# Substitutions in a minibinder against phosphoglycerate mutase

This site on an alphaproteobacterial phosphoglycerate mutase posed a problem of mixed chemistry. Leucine, methionine and phenylalanine lay close to charged side chains, so a binder had to cover nonpolar surface while leaving nearby charges paired or solvated. A helical minibinder of 71 residues was varied against this surface, and each candidate was compared with the incumbent, the best design up to that point. All structures and binding outcomes were computational predictions, and none was measured.

Target sequence: MSLIYLVRHAEPAATWGAHPNPGLSELGHQQAEAAAKRLADVGAKKLLTSPLARCQETAQPSAAALDFTPHIEPRVAEIPVPAHVTDHRDWLTKVMSGSWQDGHVDQGLRDWRDQIGQALLEINQDTLVFSHFVAINAAVGIATKSHSVTCFKPGHASVTILRNVGGTLTVESLGEEAPIRLT

Starting binder sequence: MTEEELYKYMLDTLKTDYIVDFSGFSEKGKRELVKEFIENLAEGPKDMDLDEWVAYSMSFVEVLVKKYKGQ

This is the structural model for those sequences.
């Protein structure tokens, strides 16, 4: 039985389309430092991170505080955008609003989802995992047996806790959700 | 684009991209929903990353559907 601490990357330095692989903003670095303080005493033994700069930078204060060498886990990287997609916002809106079973979700995306589940089920020690909004939702969806692509809206640097119990993922707690602006 | 064309375009966007089921809506309810969606889309946060913006817009659409369904 292992606890899995899924950490969404902190605020990136650039908005979508402005940079292919941004690091963190000044606020993002502050969020990463705060997350490291919250994670200092959870008893984690390992640290995995997405290869993307924003995840690696979010992980760095925790890695330093715990004296861990981060391991790159490509299977918890960002949702891939199919090569044929020209409007990423419209495509992602449709994917995130729907189900993994919808016909417009191709097998490559379902395989990506399954690889996230496999990566987490391979964890056999309490582990920090720095990843992305859609990947964390995929993990929660697998654990709750939901077909929804979006199960909840994790905030930047939030911590979602899953448990691996004998090859089954369960949700211990959901991370703090991003604020909703209603007018 | 005319106001009617914009309405039909945005209604279709809500159906296809946000997967909204309008079967319980009057025409007045649809038009008020779309108007409020457009107004708040223009006023939404401008410095979000893409998945954050999508999640924000999904939450807003959920609120609008509850507000106008059954009108």

## D17S and E52D

In the starting design, D17S and E52D together seemed favorable to predicted binding and were kept. In binder helix 1, S17 replaced a like-charge approach to target D90 with a hydrogen bond. In helix 3, E52 had only grazed target R8 and H156, whereas D52 formed a salt bridge and a hydrogen bond with them, respectively. Either change could have supplied the gain.

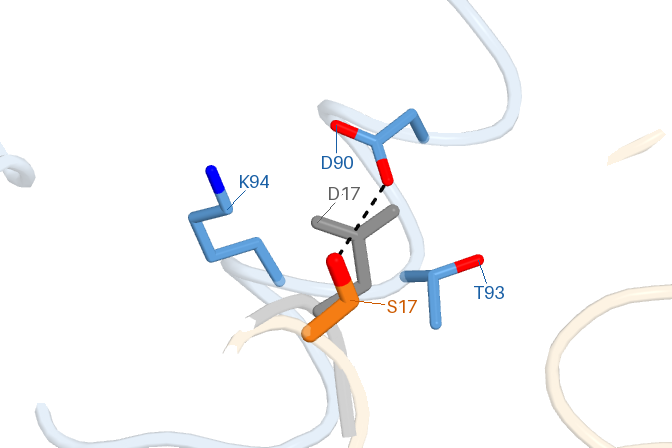
D17S near target D90, T93 and K94, with the old side chain gray, the new one orange and target residues blue. Dashes in these pictures mark polar contacts in a single prediction; the discussion ignores those that don't recur across predictions.

## L50F, D52H and M58W

After L50F, D52H and M58W, the modelled interface was plausibly far less stable, and the incumbent stayed. No reliable binding arrangement emerged. Previously, binder L50 had rested against target H88, R89 and L92, and binder M58 against target M96, T150 and K153. Larger rings may have crowded these helix 3 positions, while D52H removed a charge partner of target R8.

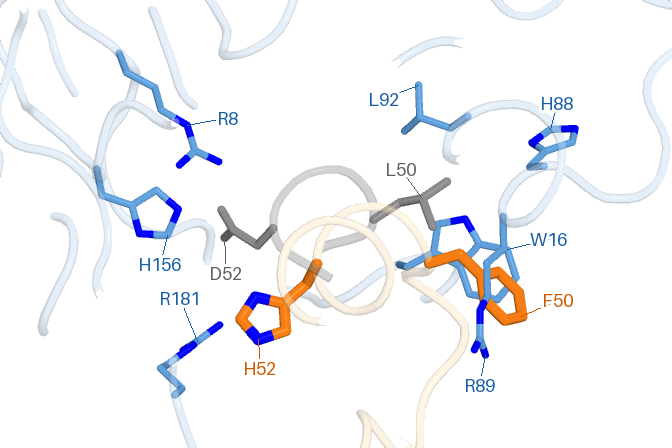
L50F and D52H, overlaid on the earlier pose, near target R8, H88, R89, L92 and H156.

## Y18T and D49L

With Y18T and D49L applied, predicted binding was greatly reduced, and both were discarded. Binder Y18 had covered target T93, and loop residue D49 had paired with target R8 and touched P12. Losing the ring or the charge may have mattered, but the candidate could not be placed with confidence.

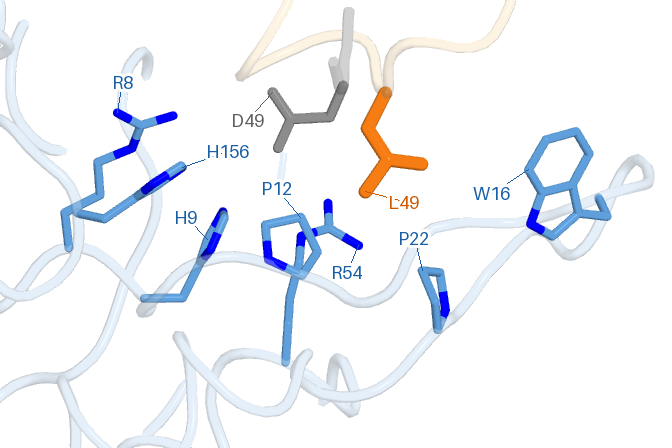
D49L near target R8, P12 and P22.

## D49V and D52E

D49V with D52E appeared unfavorable to predicted binding and was not retained. Binder V49 touched target P22 instead of pairing with R8. Binder E52 maintained a salt bridge to target R8 and added contacts with H9 and P12, but binder D51 switched from target R8 to R54. Reduced charge pairing around that R8 may have outweighed the additions.

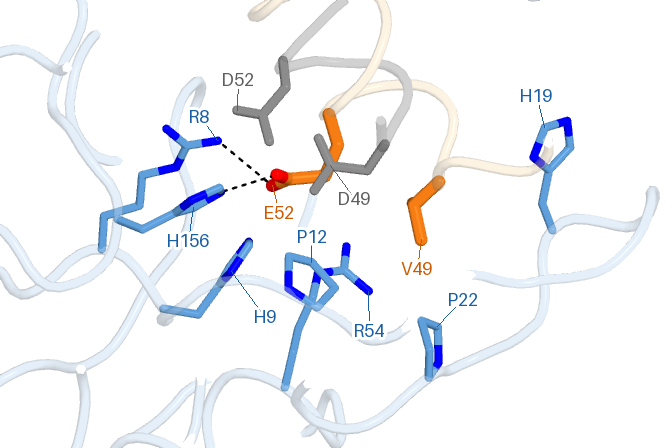
D49V and D52E near target R8, H9, P12, P22 and H156.

## I19H, D52G and Y56Q

The computed interface after I19H, D52G and Y56Q was plausibly much less stable, leaving the incumbent in place. Binder I19 had contacted target S97, and binder Y56 target R181; the new geometry was too uncertain to read. Glycine could not reproduce the side-chain bonds to target R8 and H156 and may have loosened helix 3, although its effect was not isolated.

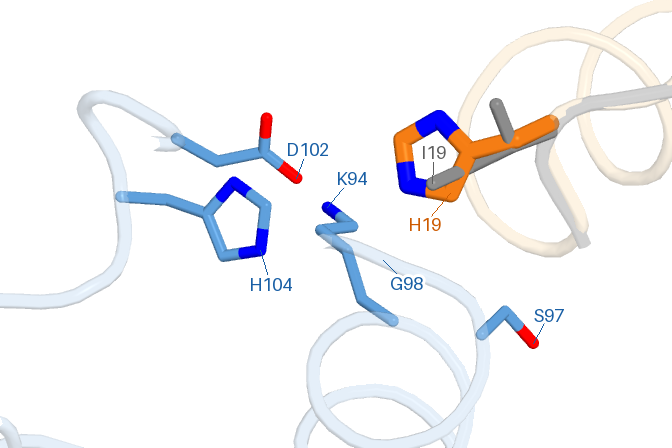
I19H, overlaid on the earlier pose, near target K94, S97 and G98.

## D49Q and A55I

With D49Q and A55I, binding was predicted to be enhanced, and this candidate became the incumbent. Binder Q49 exchanged the salt bridge to target R8 for hydrogen bonds to the target backbone at A14 and T15. In helix 3, I55 preserved alanine's contacts with target F133 and K153 and also reached M96. Both the amide's bonding and the fuller nonpolar packing may have contributed.

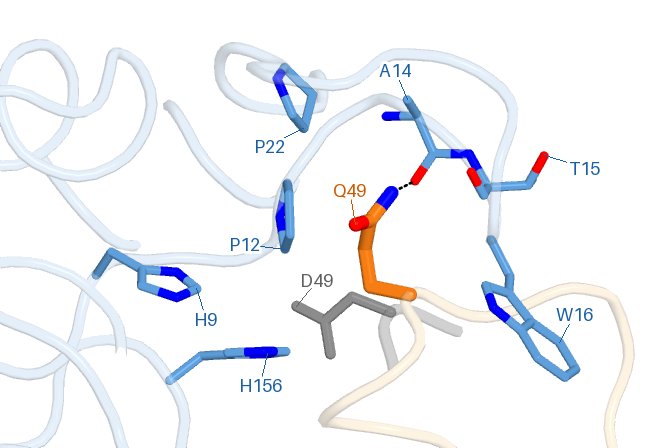
D49Q near target P12, A14 and T15.

## Y18Q, Q49V and W53G

Y18Q, Q49V and W53G seemed strongly unfavorable to computed binding and were dropped. No dependable complex was obtained. The substitutions removed aromatic rings that had lain against target T93 and R89, along with the amide bonded to the target backbone, and these losses could not be separated.

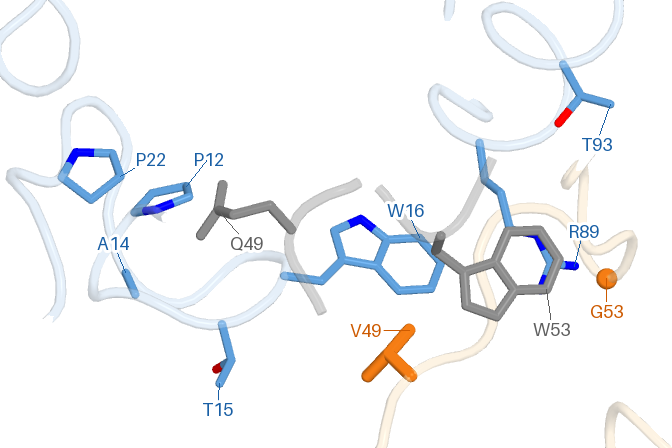
Q49V and W53G, overlaid on the earlier pose, near target A14, T15 and R89.

## I55E

After I55E alone, the modelled interface was plausibly far less stable, so isoleucine stayed. Binder E55 still touched target F133 but no longer M96 or K153, and binder D51 lost its salt bridge to target R8. A carboxylate was probably costly to desolvate on this largely nonpolar patch.

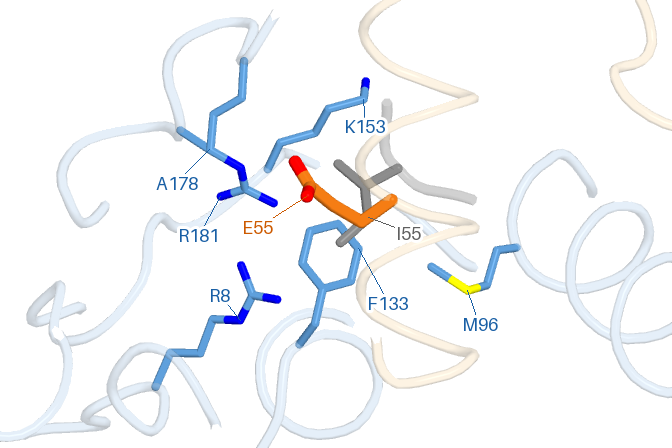
I55E near target M96, F133 and K153.

## D51I

With D51I applied, predicted binding was enhanced, and the substitution was carried forward. Binder D51, in helix 3, had paired with target R8 but also sat near the target's negatively charged E78. Isoleucine instead nestled against target L92 and M96. Nonpolar burial and relief of repulsion apparently outweighed the loss of both the salt bridge and a contact between binder Y56 and target L182.

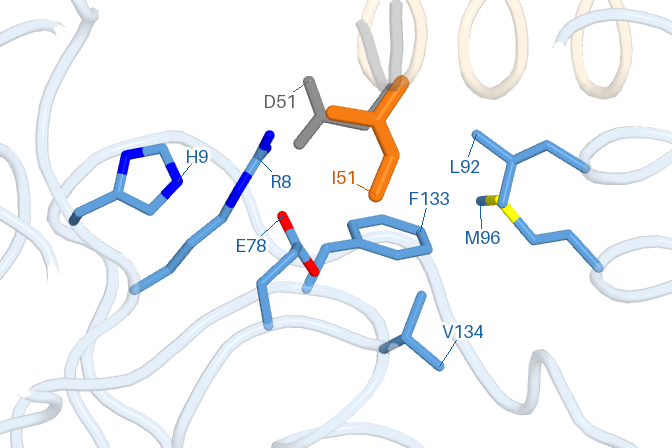
D51I near target R8, E78, L92 and M96.

## Q49W and E62Q

Placed in the incumbent, Q49W and E62Q seemed unfavorable to modelled binding and were rejected. Binder W49 lay against target P12, P22 and R54 but gave up the hydrogen bonds to the target backbone. In helix 3, Q62 reduced a salt bridge with target K153 to a hydrogen bond, and binder I55 lost touch with target M96. The added ring surface presumably failed to compensate.

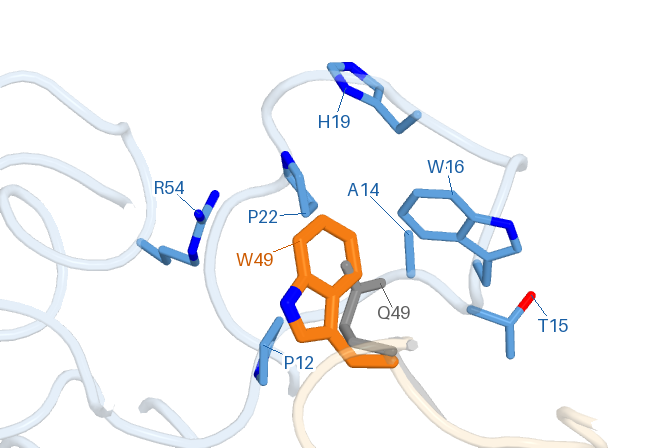
Q49W near target P12, A14, T15, P22 and R54.

## S17V, Y56Q and F60I

The predicted interface after S17V, Y56Q and F60I was plausibly more stable, and all three were adopted. Binder V17 touched target D90 and T93 without serine's hydrogen bonds, binder Q56 only brushed target R181, which tyrosine had engaged, and binder I60 kept the contact with target L182. Binder N40 gained a hydrogen bond to the backbone of target T183, but overall the contacts did not explain the improvement.

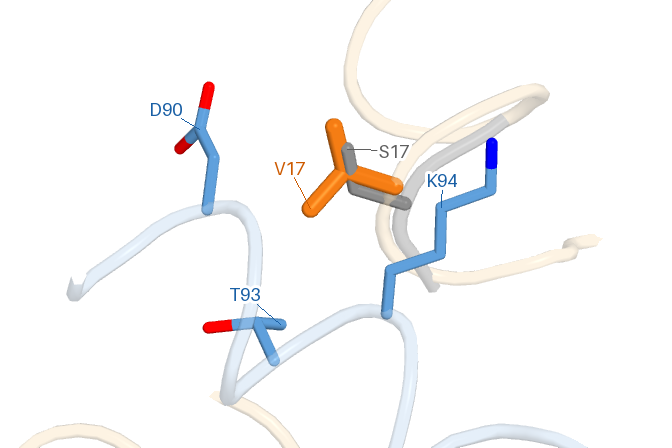
S17V near target D90, T93 and K94.

## A42K and V54Y

With A42K and V54Y, computed binding fell sharply, and neither was kept. Binder position 42, in helix 2, made no persistent contact before or after. In helix 3, V54 had fitted against target L92, T93 and M96. Tyrosine added hydrogen bonds to target T150 and the M96 backbone, yet binder positions 50 and 54 lost target L92, and binder M58 lost target M96 and T150. The ring probably displaced its neighbors.

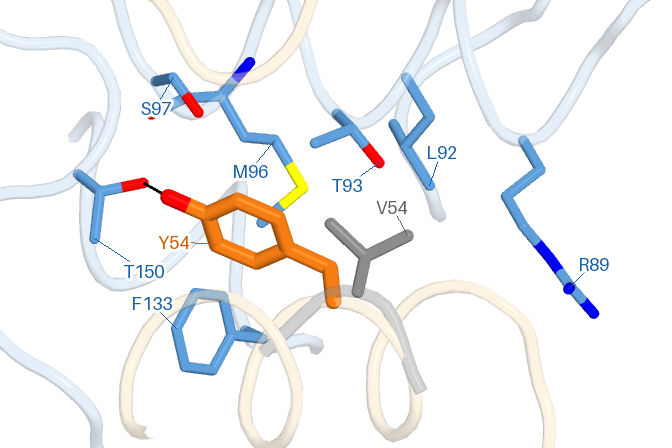
V54Y near target L92, T93, M96 and T150.

## E43D

E43D seemed inconsequential for predicted binding, and the incumbent was retained. In binder helix 2, the shorter aspartate lost glutamate's contact with target T183, suggesting that this contact contributed little.

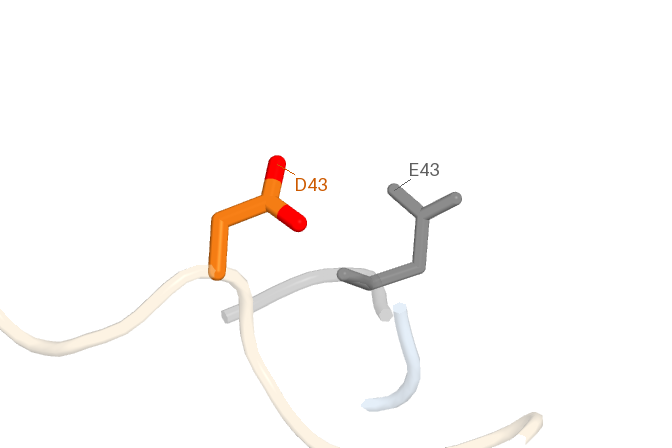
E43D, with the old binder overlaid on the new pose and no target residue near enough to draw.

## V17Y, L50H and V54W

After V17Y, L50H and V54W, the modelled interface was plausibly much less stable, and the candidate was set aside. The binder shifted, with its Y17 touching target T93 and K94. Binder W54 reached target F133 and T150, but neither it nor binder H50 contacted target L92. This again suggested limited room at position 54, without isolating that cause.

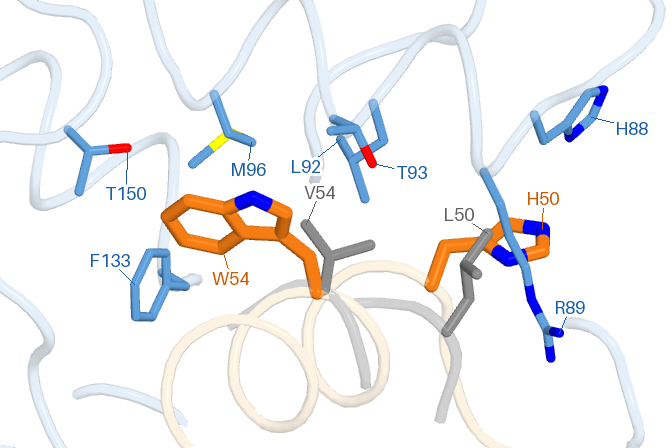
V54W and L50H near target H88, R89, L92, M96 and F133.

## W53E and I60L

With W53E and I60L applied, binding was predicted to be greatly reduced, and the incumbent stood. The candidate's placement was unresolved. Replacing the ring that had covered target R89 was a likelier cause than the conservative change beside target L182, even though glutamate could in principle pair with arginine.

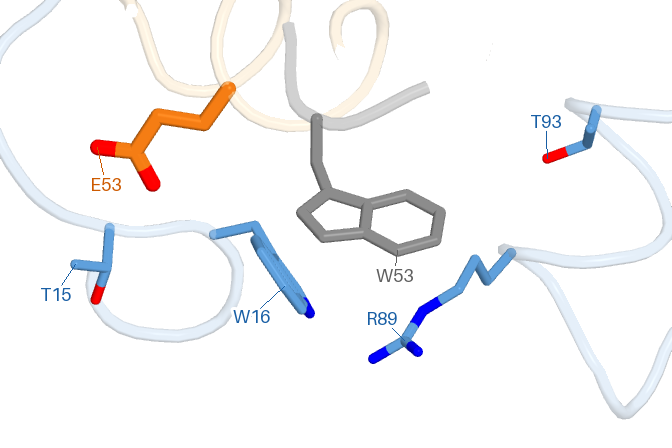
W53E, overlaid on the earlier pose, near target W16, R89 and T93.

## V17S, I19K and Q49D

Together, V17S, I19K and Q49D appeared inconsequential for computed binding and were not adopted. Binder S17 regained its hydrogen bond to target D90, while binder K19 and D49 preserved contacts with target S97 and P12, respectively. New packing elsewhere against target A14 and I180 brought no net benefit, so the effects were presumably small or offsetting.

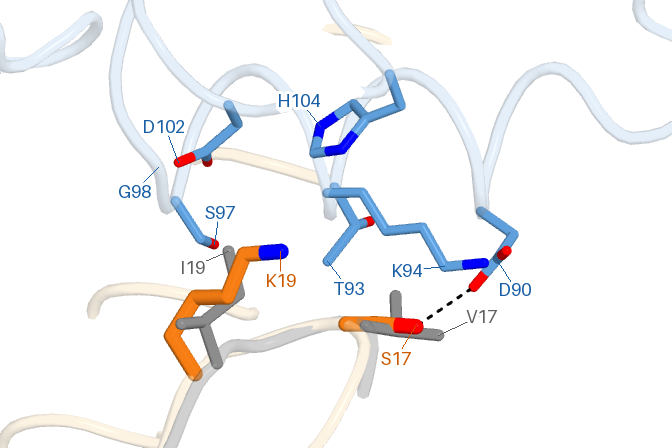
V17S and I19K near target D90, K94 and S97.

## V17S, I19K and G44F

The predicted interface after V17S, I19K and G44F was plausibly more stable, and this candidate replaced the incumbent. Binder S17 hydrogen-bonded to target D90, and binder K19 to the backbone of target K94. Binder D47 gained contacts with target A14 and W16, and binder V63 with target I180. Like glycine, F44 made no lasting target contact, though it may have shaped the binder loop. Because the preceding candidate also differed at position 49, G44F could not be credited alone.

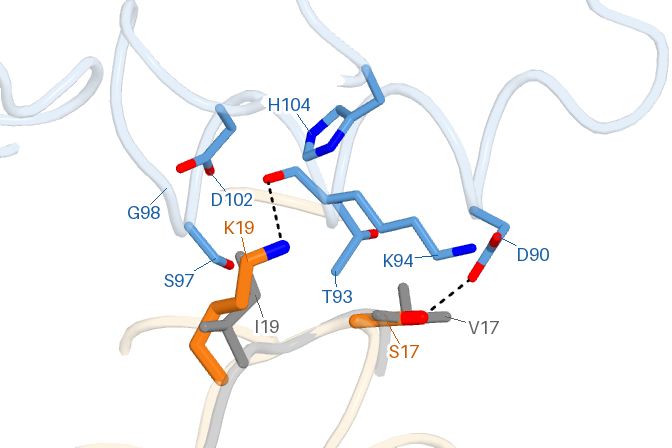
V17S and I19K beside target D90, K94, S97 and G98.

## The resulting design

This last candidate was the best overall, with far better predicted binding than the start and a confidently modelled interface. It carried D17S, I19K, G44F, D49Q, D51I, E52D, A55I, Y56Q and F60I.

Final binder sequence: MTEEELYKYMLDTLKTSYKVDFSGFSEKGKRELVKEFIENLAEFPKDMQLIDWVIQSMSIVEVLVKKYKGQ

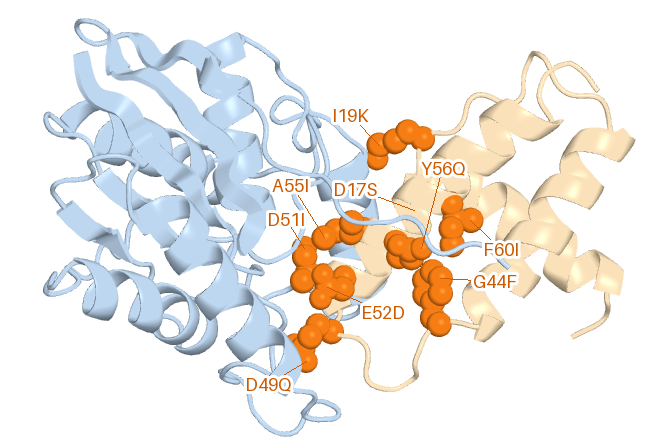
The whole final complex, with the target pale blue, the binder pale orange and side chains differing from the start as orange spheres.

## What the predictions favored

Binder helix 3 carried most of the interface. The predictions favored aliphatic side chains at binder L50, I51, V54 and I55, which together with M58 covered target L92, M96 and F133. The evidence was cleanest at positions 51 and 55, where single substitutions ranked isoleucine above an acidic residue.

Around this core, the favored designs paired binder D52 with target R8 and H156, and binder E62 with target K153. They placed binder Q49 against target loop backbone, and the rings of binder Y18 and W53 against target T93 and R89. Binder position 17, facing target D90, accommodated neutral serine or valine.

The predictions argued against acids at binder positions 51 and 55 and, less certainly because substitutions were combined, against rings at 49, 50 and 54 or removal of the aromatics at 18 and 53 and the acid at 52.